A tyrosine stands out from a strand of our target, a DUF3168 domain-containing protein from Pseudomonadota, with a glutamine and an arginine following it along the same face.

Target sequence: MTSAALELQKALLARLKADNSLEKLVSGRIYDRVPPKAEFPYVTLGSSNIYDWSTATERGSEHLFTLNIWNRASGRKSVFEIMNVIEQLLMPRQLALNGHRLINLDLQYSQARAEDNRDGYLGMLRYRAVTEEIPA

Starting minibinder, 71 residues: DDDDDDDDDDVFETYFYFKEKGSISVDLTKKAYKRIMSFFPENPYATEEEMVARILKVAKENGAKPILRPN

Here is the predicted structure of the unmutated complex.
Amino acid sequence: MTSAALELQKALLARLKADNSLEKLVSGRIYDRVPPKAEFPYVTLGSSNIYDWSTATERGSEHLFTLNIWNRASGRKSVFEIMNVIEQLLMPRQLALNGHRLINLDLQYSQARAEDNRDGYLGMLRYRAVTEEIPA
Amino acid sequence: DDDDDDDDDDVFETYFYFKEKGSISVDLTKKAYKRIMSFFPENPYATEEEMVARILKVAKENGAKPILRPN
Repeated sequence: MTSAALELQKALLARLKADNSLEKLVSGRIYDRVPPKAEFPYVTLGSSNIYDWSTATERGSEHLFTLNIWNRASGRKSVFEIMNVIEQLLMPRQLALNGHRLINLDLQYSQARAEDNRDGYLGMLRYRAVTEEIPA
Repeated sequence: DDDDDDDDDDVFETYFYFKEKGSISVDLTKKAYKRIMSFFPENPYATEEEMVARILKVAKENGAKPILRPN
């Protein structure tokens, strides 16, 4: 039995890593765990909360997760460009989850800000996904 | 020029984007930002109106002047 959270994370990273437009912007720097001294820009899968979303007949999960886009303080335009590409990339709701079915994937809100006093610029996309377990 | 001991008053330009309500640009201290961001995970079903209201309330309490651009 595979975890819905793990399969969603795998599918998200795989989808992001496969896109040519995003590749051109971040040079493949899409991380679950940021390596030491990671070069900018990069994308990470941030915090995630998972809730039961089962019905009487279907076992399901609601996932509230964040994608973070990091660049140097001077990289505001780049961060917005990366955010736009990711939003368009995820709009069709086409993620392959092993043992689970993606029911919904919606952007809830996004934000962008200077992150520390002078050294970084951060974009954030907050998503809601609903998955259902595929019966054996 | 050195009589200010409020080092945590540094502000950072912050943008919030909502599908229906448009965008908010506001300069926030780290403290104000954390007060806004603590609300969102605790209220996963908040409407855009509720999220905007929280941002504006915290901004006002901290003397910040948000710029709203409706869709």

Nothing here is measured at the bench: structures and outcomes alike are computed.

The binder's first strand pairs with that target strand, with backbone hydrogen bonds from binder Y15 to target A112 and from binder Y17 to target S110. The tyrosine, target Y109, meets binder F18, F40 and M51. Each mutant is made from the baseline, the best design so far, and compared with it.

## Mutant F40H

For binding, is F40H an improvement or a regression from the starting design?

Prediction: A large regression.

Binder F40, on the second helix, rests against target Y109. With histidine there, the binder cannot be placed reliably, so we have no new contacts to read. A smaller, more polar ring is plausibly a poor partner for the tyrosine.

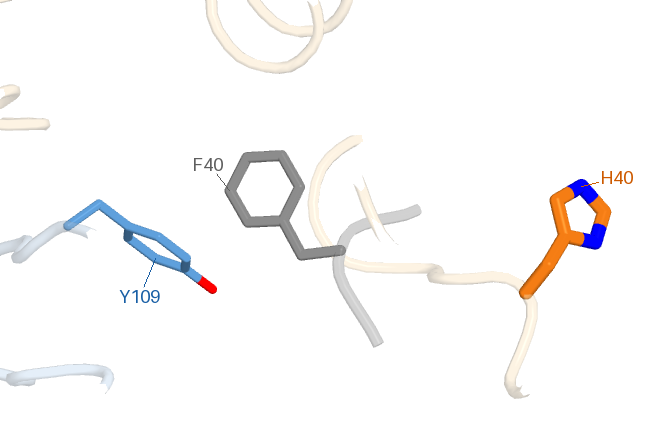
F40H is laid onto the earlier design's pose, with the old side chain gray, the new one orange and target Y109 blue. These views use one predicted model apiece and draw its polar contacts as dashes; the text goes by what most predictions agree on, which may be fewer bonds.

## Mutant Y17K

True or false: Y17K would boost the binder's affinity for the target.

Prediction: False; affinity falls sharply.

Besides pairing through its backbone, binder Y17 lies against target F80 and S110. The lysine mutant has no dependable modelled position. Lysine could in principle make the same backbone bond, so the likelier trouble is a flexible, charged chain replacing a ring beside hydrophobic surface.

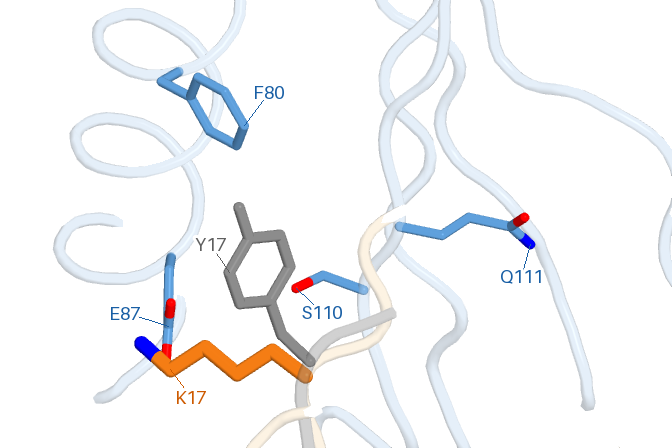
Y17K is shown with target F80, E87, S110 and Q111.

## Mutant F40L

Consider F40L. Does it raise, lower or preserve binding?

Prediction: It lowers it greatly.

Leucine keeps binder position 40 hydrophobic, yet no convincing complex emerges. Taken with histidine, this suggests that neither a ring nor greasiness alone is enough beside target Y109, and that phenylalanine's size and flat shape matter too.

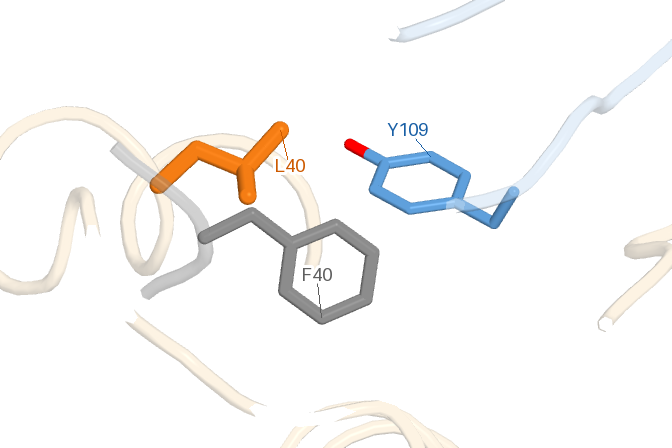
F40L appears beside target Y109.

## Mutant T14Q with F40S

Suppose T14Q and F40S enter the binder together. What happens to binding?

Prediction: It probably weakens a great deal.

In the baseline, binder T14 touches target R113 and binder F40 meets target Y109; the mutant's placement is uncertain. Serine removes the ring altogether, which fits the earlier losses, but we cannot separate its effect from the glutamine's.

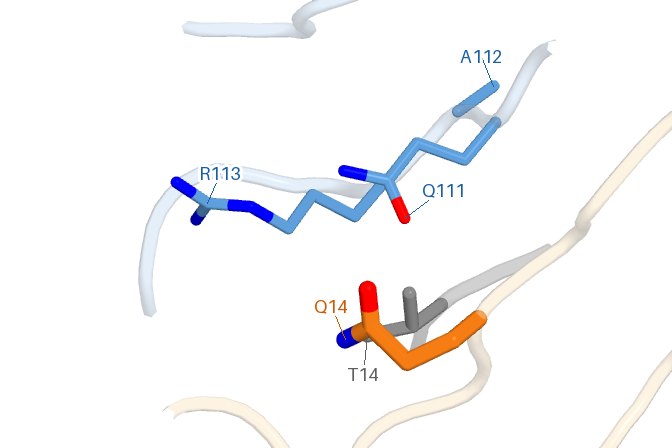
T14Q is drawn with target Q111, A112 and R113.

## Mutant D10N with F40Y

Tell me, do D10N and F40Y leave binding better or worse than the baseline?

Prediction: Far worse.

Binder D10 is a loop residue with no lasting hold on the target, and tyrosine adds only a hydroxyl to binder F40. Even so, the complex becomes too uncertain to interpret. The hydroxyl may fit badly near target Y109, although the lost charge at position 10 could contribute.

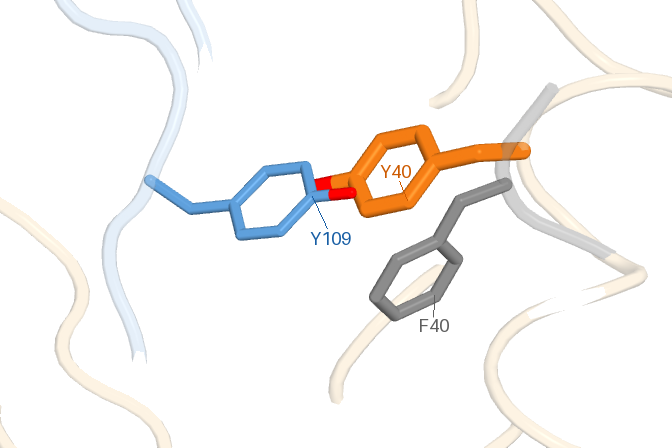
F40Y is laid onto the earlier design's pose, next to target Y109.

## Mutant F12G

Can you tell me whether binding gets worse or better with F12G?

Prediction: Worse, most likely.

Binder F12, early in the first strand, leans on target D116. The glycine mutant yields no trustworthy arrangement. Glycine both removes the side chain and frees the backbone, and either could loosen this end of the strand.

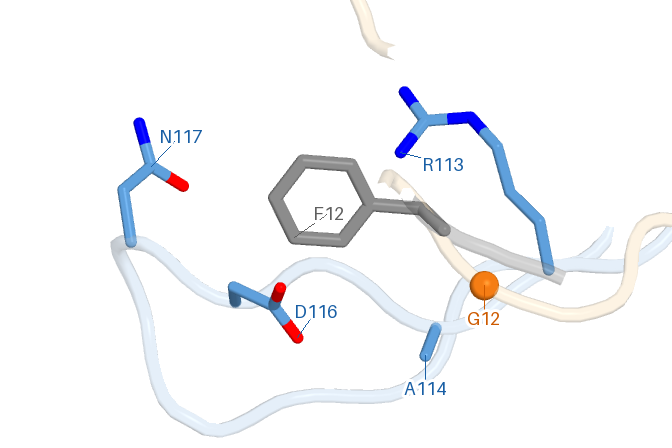
F12G is shown near target R113, A114, D116 and N117.

## Mutant T14D

In terms of binding, is T14D an improvement or a regression?

Prediction: A regression.

Like threonine, aspartate lies against target R113, and it adds a salt bridge to that arginine and a hydrogen bond to target Q111. Meanwhile, binder M37 loses touch with Q111. Why do the new bonds not pay? Perhaps because aspartate suits a strand less well than threonine and is costly to strip of water.

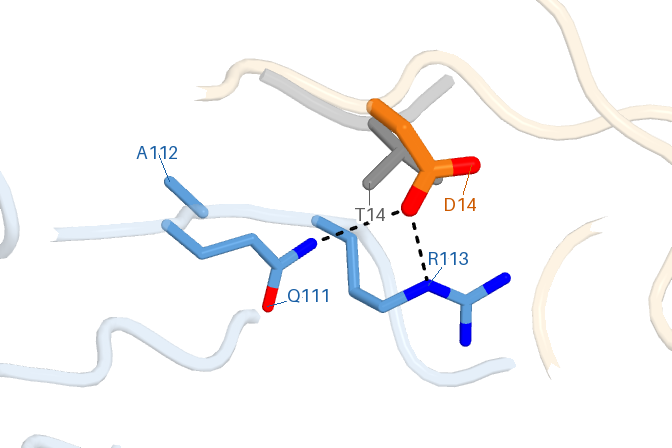
T14D appears with target Q111, A112 and R113.

## Mutant Y45H

True or false: Y45H would strengthen binding.

Prediction: True, affinity goes up.

Binder Y45, in a loop, touches target E62 and hydrogen-bonds to it. Histidine keeps a hydrogen bond to E62 and now rests against target Y51. The smaller ring seems to serve the acidic and the aromatic neighbour at once. Y45H joins the baseline.

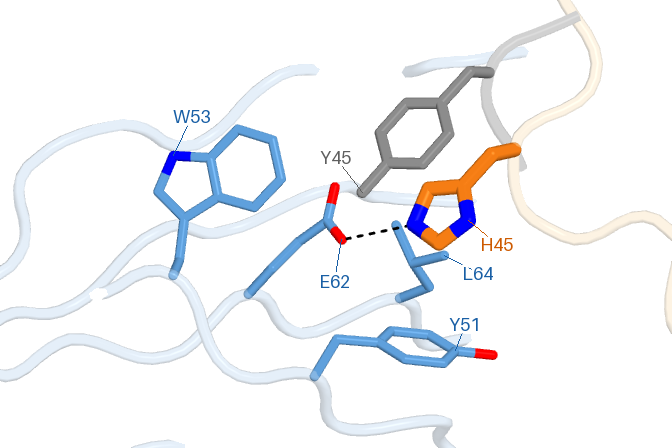
Y45H is drawn among target Y51, W53, E62 and L64.

## Mutant F16W

Consider F16W. Does it raise, lower or preserve binding to the target?

Prediction: It raises it.

Binder F16, in the pairing strand, touches target Q111; the broader tryptophan reaches target Y109 as well. Along the strand, binder F12 gains target R113, and binder E13 forms a backbone hydrogen bond with target A114 and another hydrogen bond to target Y121.

In exchange, binder Y15 gives up its packing against target A112, as does binder Y17 against target F80 and S110. The larger ring and longer strand pairing apparently outweigh these losses, and F16W is carried forward.

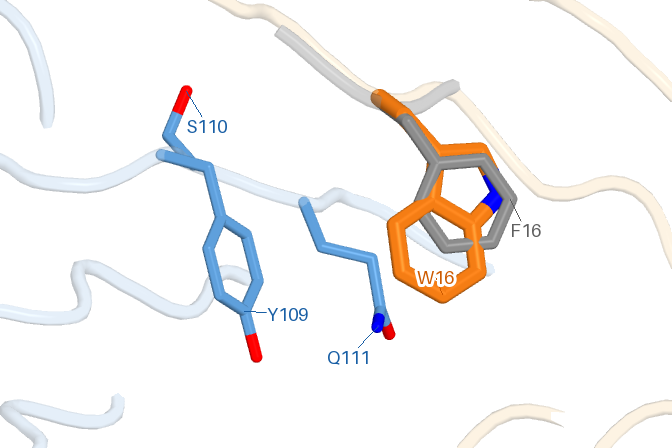
F16W is shown with target Y109, S110 and Q111.

## Mutant W16F with Y17L

Suppose we introduce W16F and Y17L. What happens to binding?

Prediction: It probably weakens.

Binder L17 keeps the backbone bond to target S110 and also nestles against it, while binder F16 holds target Q111 but not Y109. The contacts just gained by binder F12 and E13 vanish, though binder Y15 regains target A112 and binder M37 regains target Q111. This looks much like undoing the previous step, but leucine's share is not isolated.

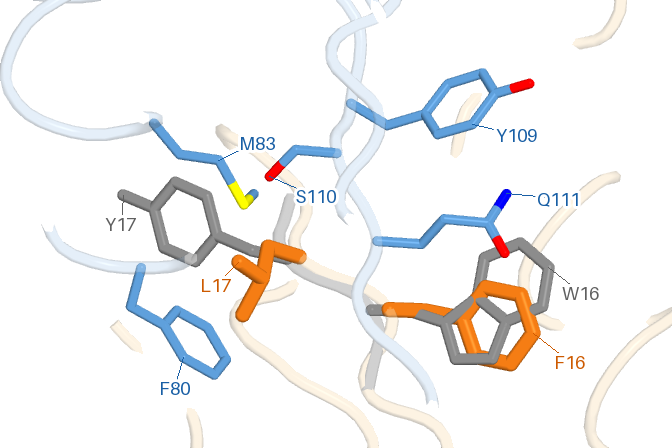
Y17L and W16F appear with target F80, M83, Y109, S110 and Q111.

## Mutant D1N with K19P

Tell me, do D1N and K19P leave binding better or worse?

Prediction: Better.

Binder position 1 makes no regular contact before or after. Neither does binder K19, just beyond the strand, but proline there settles against target L107. Binder Y17 also reaches L107, binder E13 meets target R76, and binder H45 meets target L64, while binder P44 leaves target Y51.

Proline may stiffen the strand's exit while offering the leucine a nonpolar ring, though the gain belongs to the pair. Both changes enter the baseline.

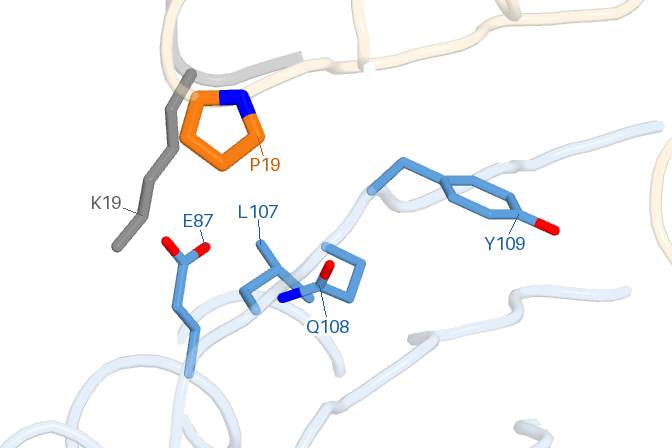
K19P is drawn with target E87, L107, Q108 and Y109.

## Mutant Y15I

Can you tell me whether binding gets worse or better with Y15I?

Prediction: Most likely neither.

Isoleucine preserves both the contact with target F80 and the backbone bond to target A112, so a ring seems dispensable here. Elsewhere, binder T14 and W16 pick up target Q111 and Y109 respectively, while binder E13 and P19 lose their packing with target R76 and L107. The baseline keeps Y15.

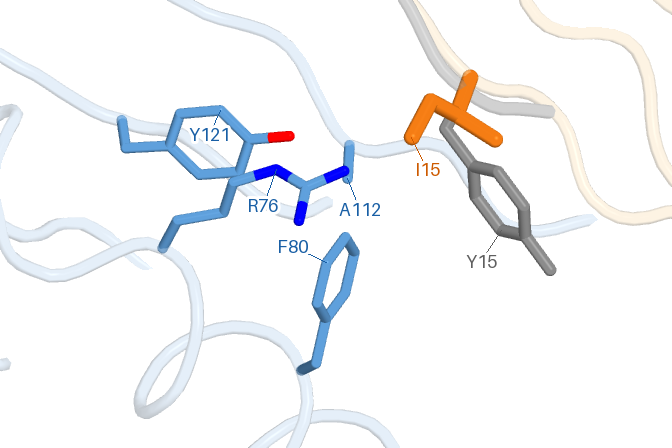
Y15I is shown near target R76, F80, A112 and Y121.

## Mutant F40Y with H45R

For binding, is F40Y with H45R an improvement or a regression?

Prediction: A regression.

Binder Y40 leaves target Y109 to touch and hydrogen-bond with target R126. Binder R45 keeps target Y51 and forms a salt bridge with target E62, but loses target L64. New polar bonds seem not to repay the lost packing, although neither change can be blamed alone.

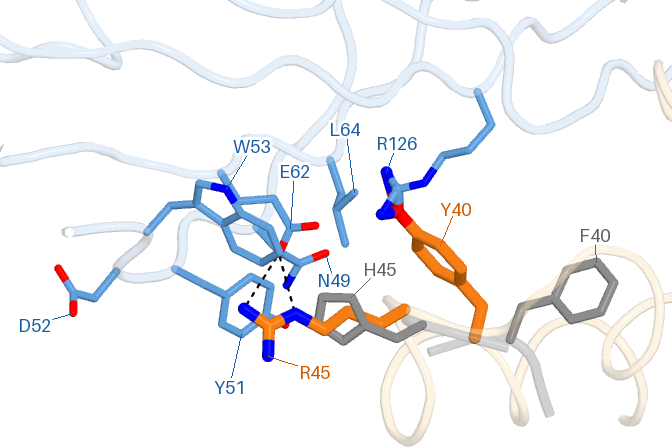
H45R and F40Y appear with target residues including Y51, E62, L64 and R126.

## Mutant D10A

True or false: D10A would boost affinity.

Prediction: False; affinity stays about level.

Binder D10 has no consistent partner, and alanine only grazes target R118. The charge appears to matter little, which points toward tyrosine as the trouble in the earlier D10N and F40Y pair, without proving it. D10 stays.

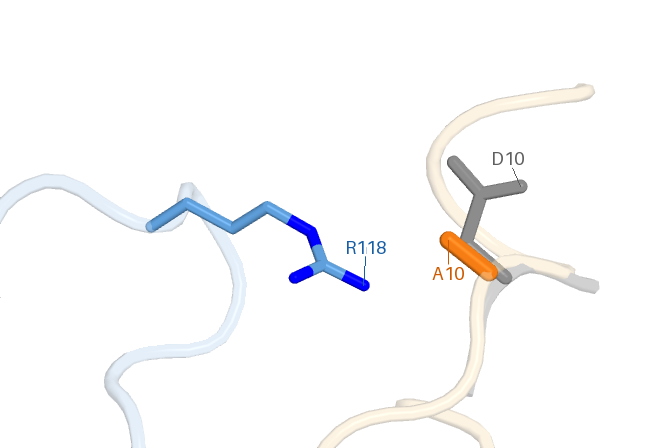
D10A is drawn beside target R118.

## Mutant Y33F

Consider Y33F. Does it raise, lower or preserve binding?

Prediction: It roughly preserves it.

Binder Y33, on the second helix, lies against target Q111 and R113 and hydrogen-bonds to both. Phenylalanine drops those bonds and keeps the packing, suggesting that the hydroxyl adds little overall. The baseline is unchanged.

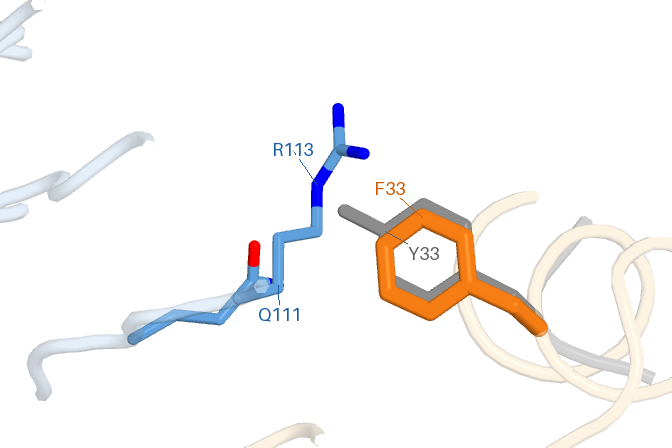
Y33F is shown with target Q111 and R113.

## Mutant V11I

Suppose V11I is introduced. What happens to binding?

Prediction: Probably very little.

Binder position 11 sits in the loop before the first strand, where neither valine nor isoleucine engages the target steadily. The extra carbon presumably has nothing to press against, and V11 remains.

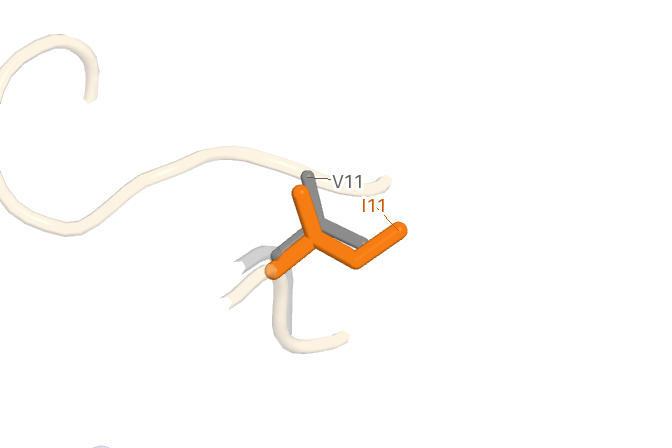
V11I is shown with no target residue close enough to draw.

## What this target wants

The best design overall carries D1N, F16W, K19P and Y45H. It is predicted to bind far better than the start, and its interface is modelled with confidence.

Final sequence: NDDDDDDDDDVFETYWYFPEKGSISVDLTKKAYKRIMSFFPENPHATEEEMVARILKVAKENGAKPILRPN

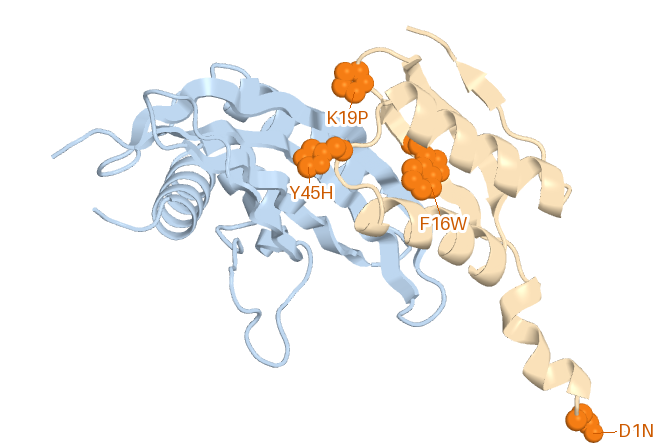
The final complex has the target in pale blue and the binder in pale orange, with side chains that differ from the start as orange spheres.

The predictions favor a binder strand whose positions 13, 15 and 17 pair with the backbone of target A114, A112 and S110. Along it, they favor phenylalanine over glycine at 12, threonine over aspartate at 14, tryptophan at 16 against target Q111, and tyrosine over lysine at 17. Binder E13 ends up in a salt bridge with target R76, and either tyrosine or isoleucine at 15 can cover target F80. Binder proline 19, tested only alongside D1N, appears to suit target L107.

Away from the strand, they favor phenylalanine at binder position 40, joining binder F18 and M51 around target Y109. Histidine at 45 fits among target Y51, E62 and L64, and a ring at 33, with or without its hydroxyl, covers target Q111 and R113. The single changes at binder positions 10 and 11 make little computed difference.

What should we avoid? The predictions argue against replacing binder F40, since every mutant that does so fares worse, and against assuming that a new hydrogen bond or salt bridge will make up for lost packing.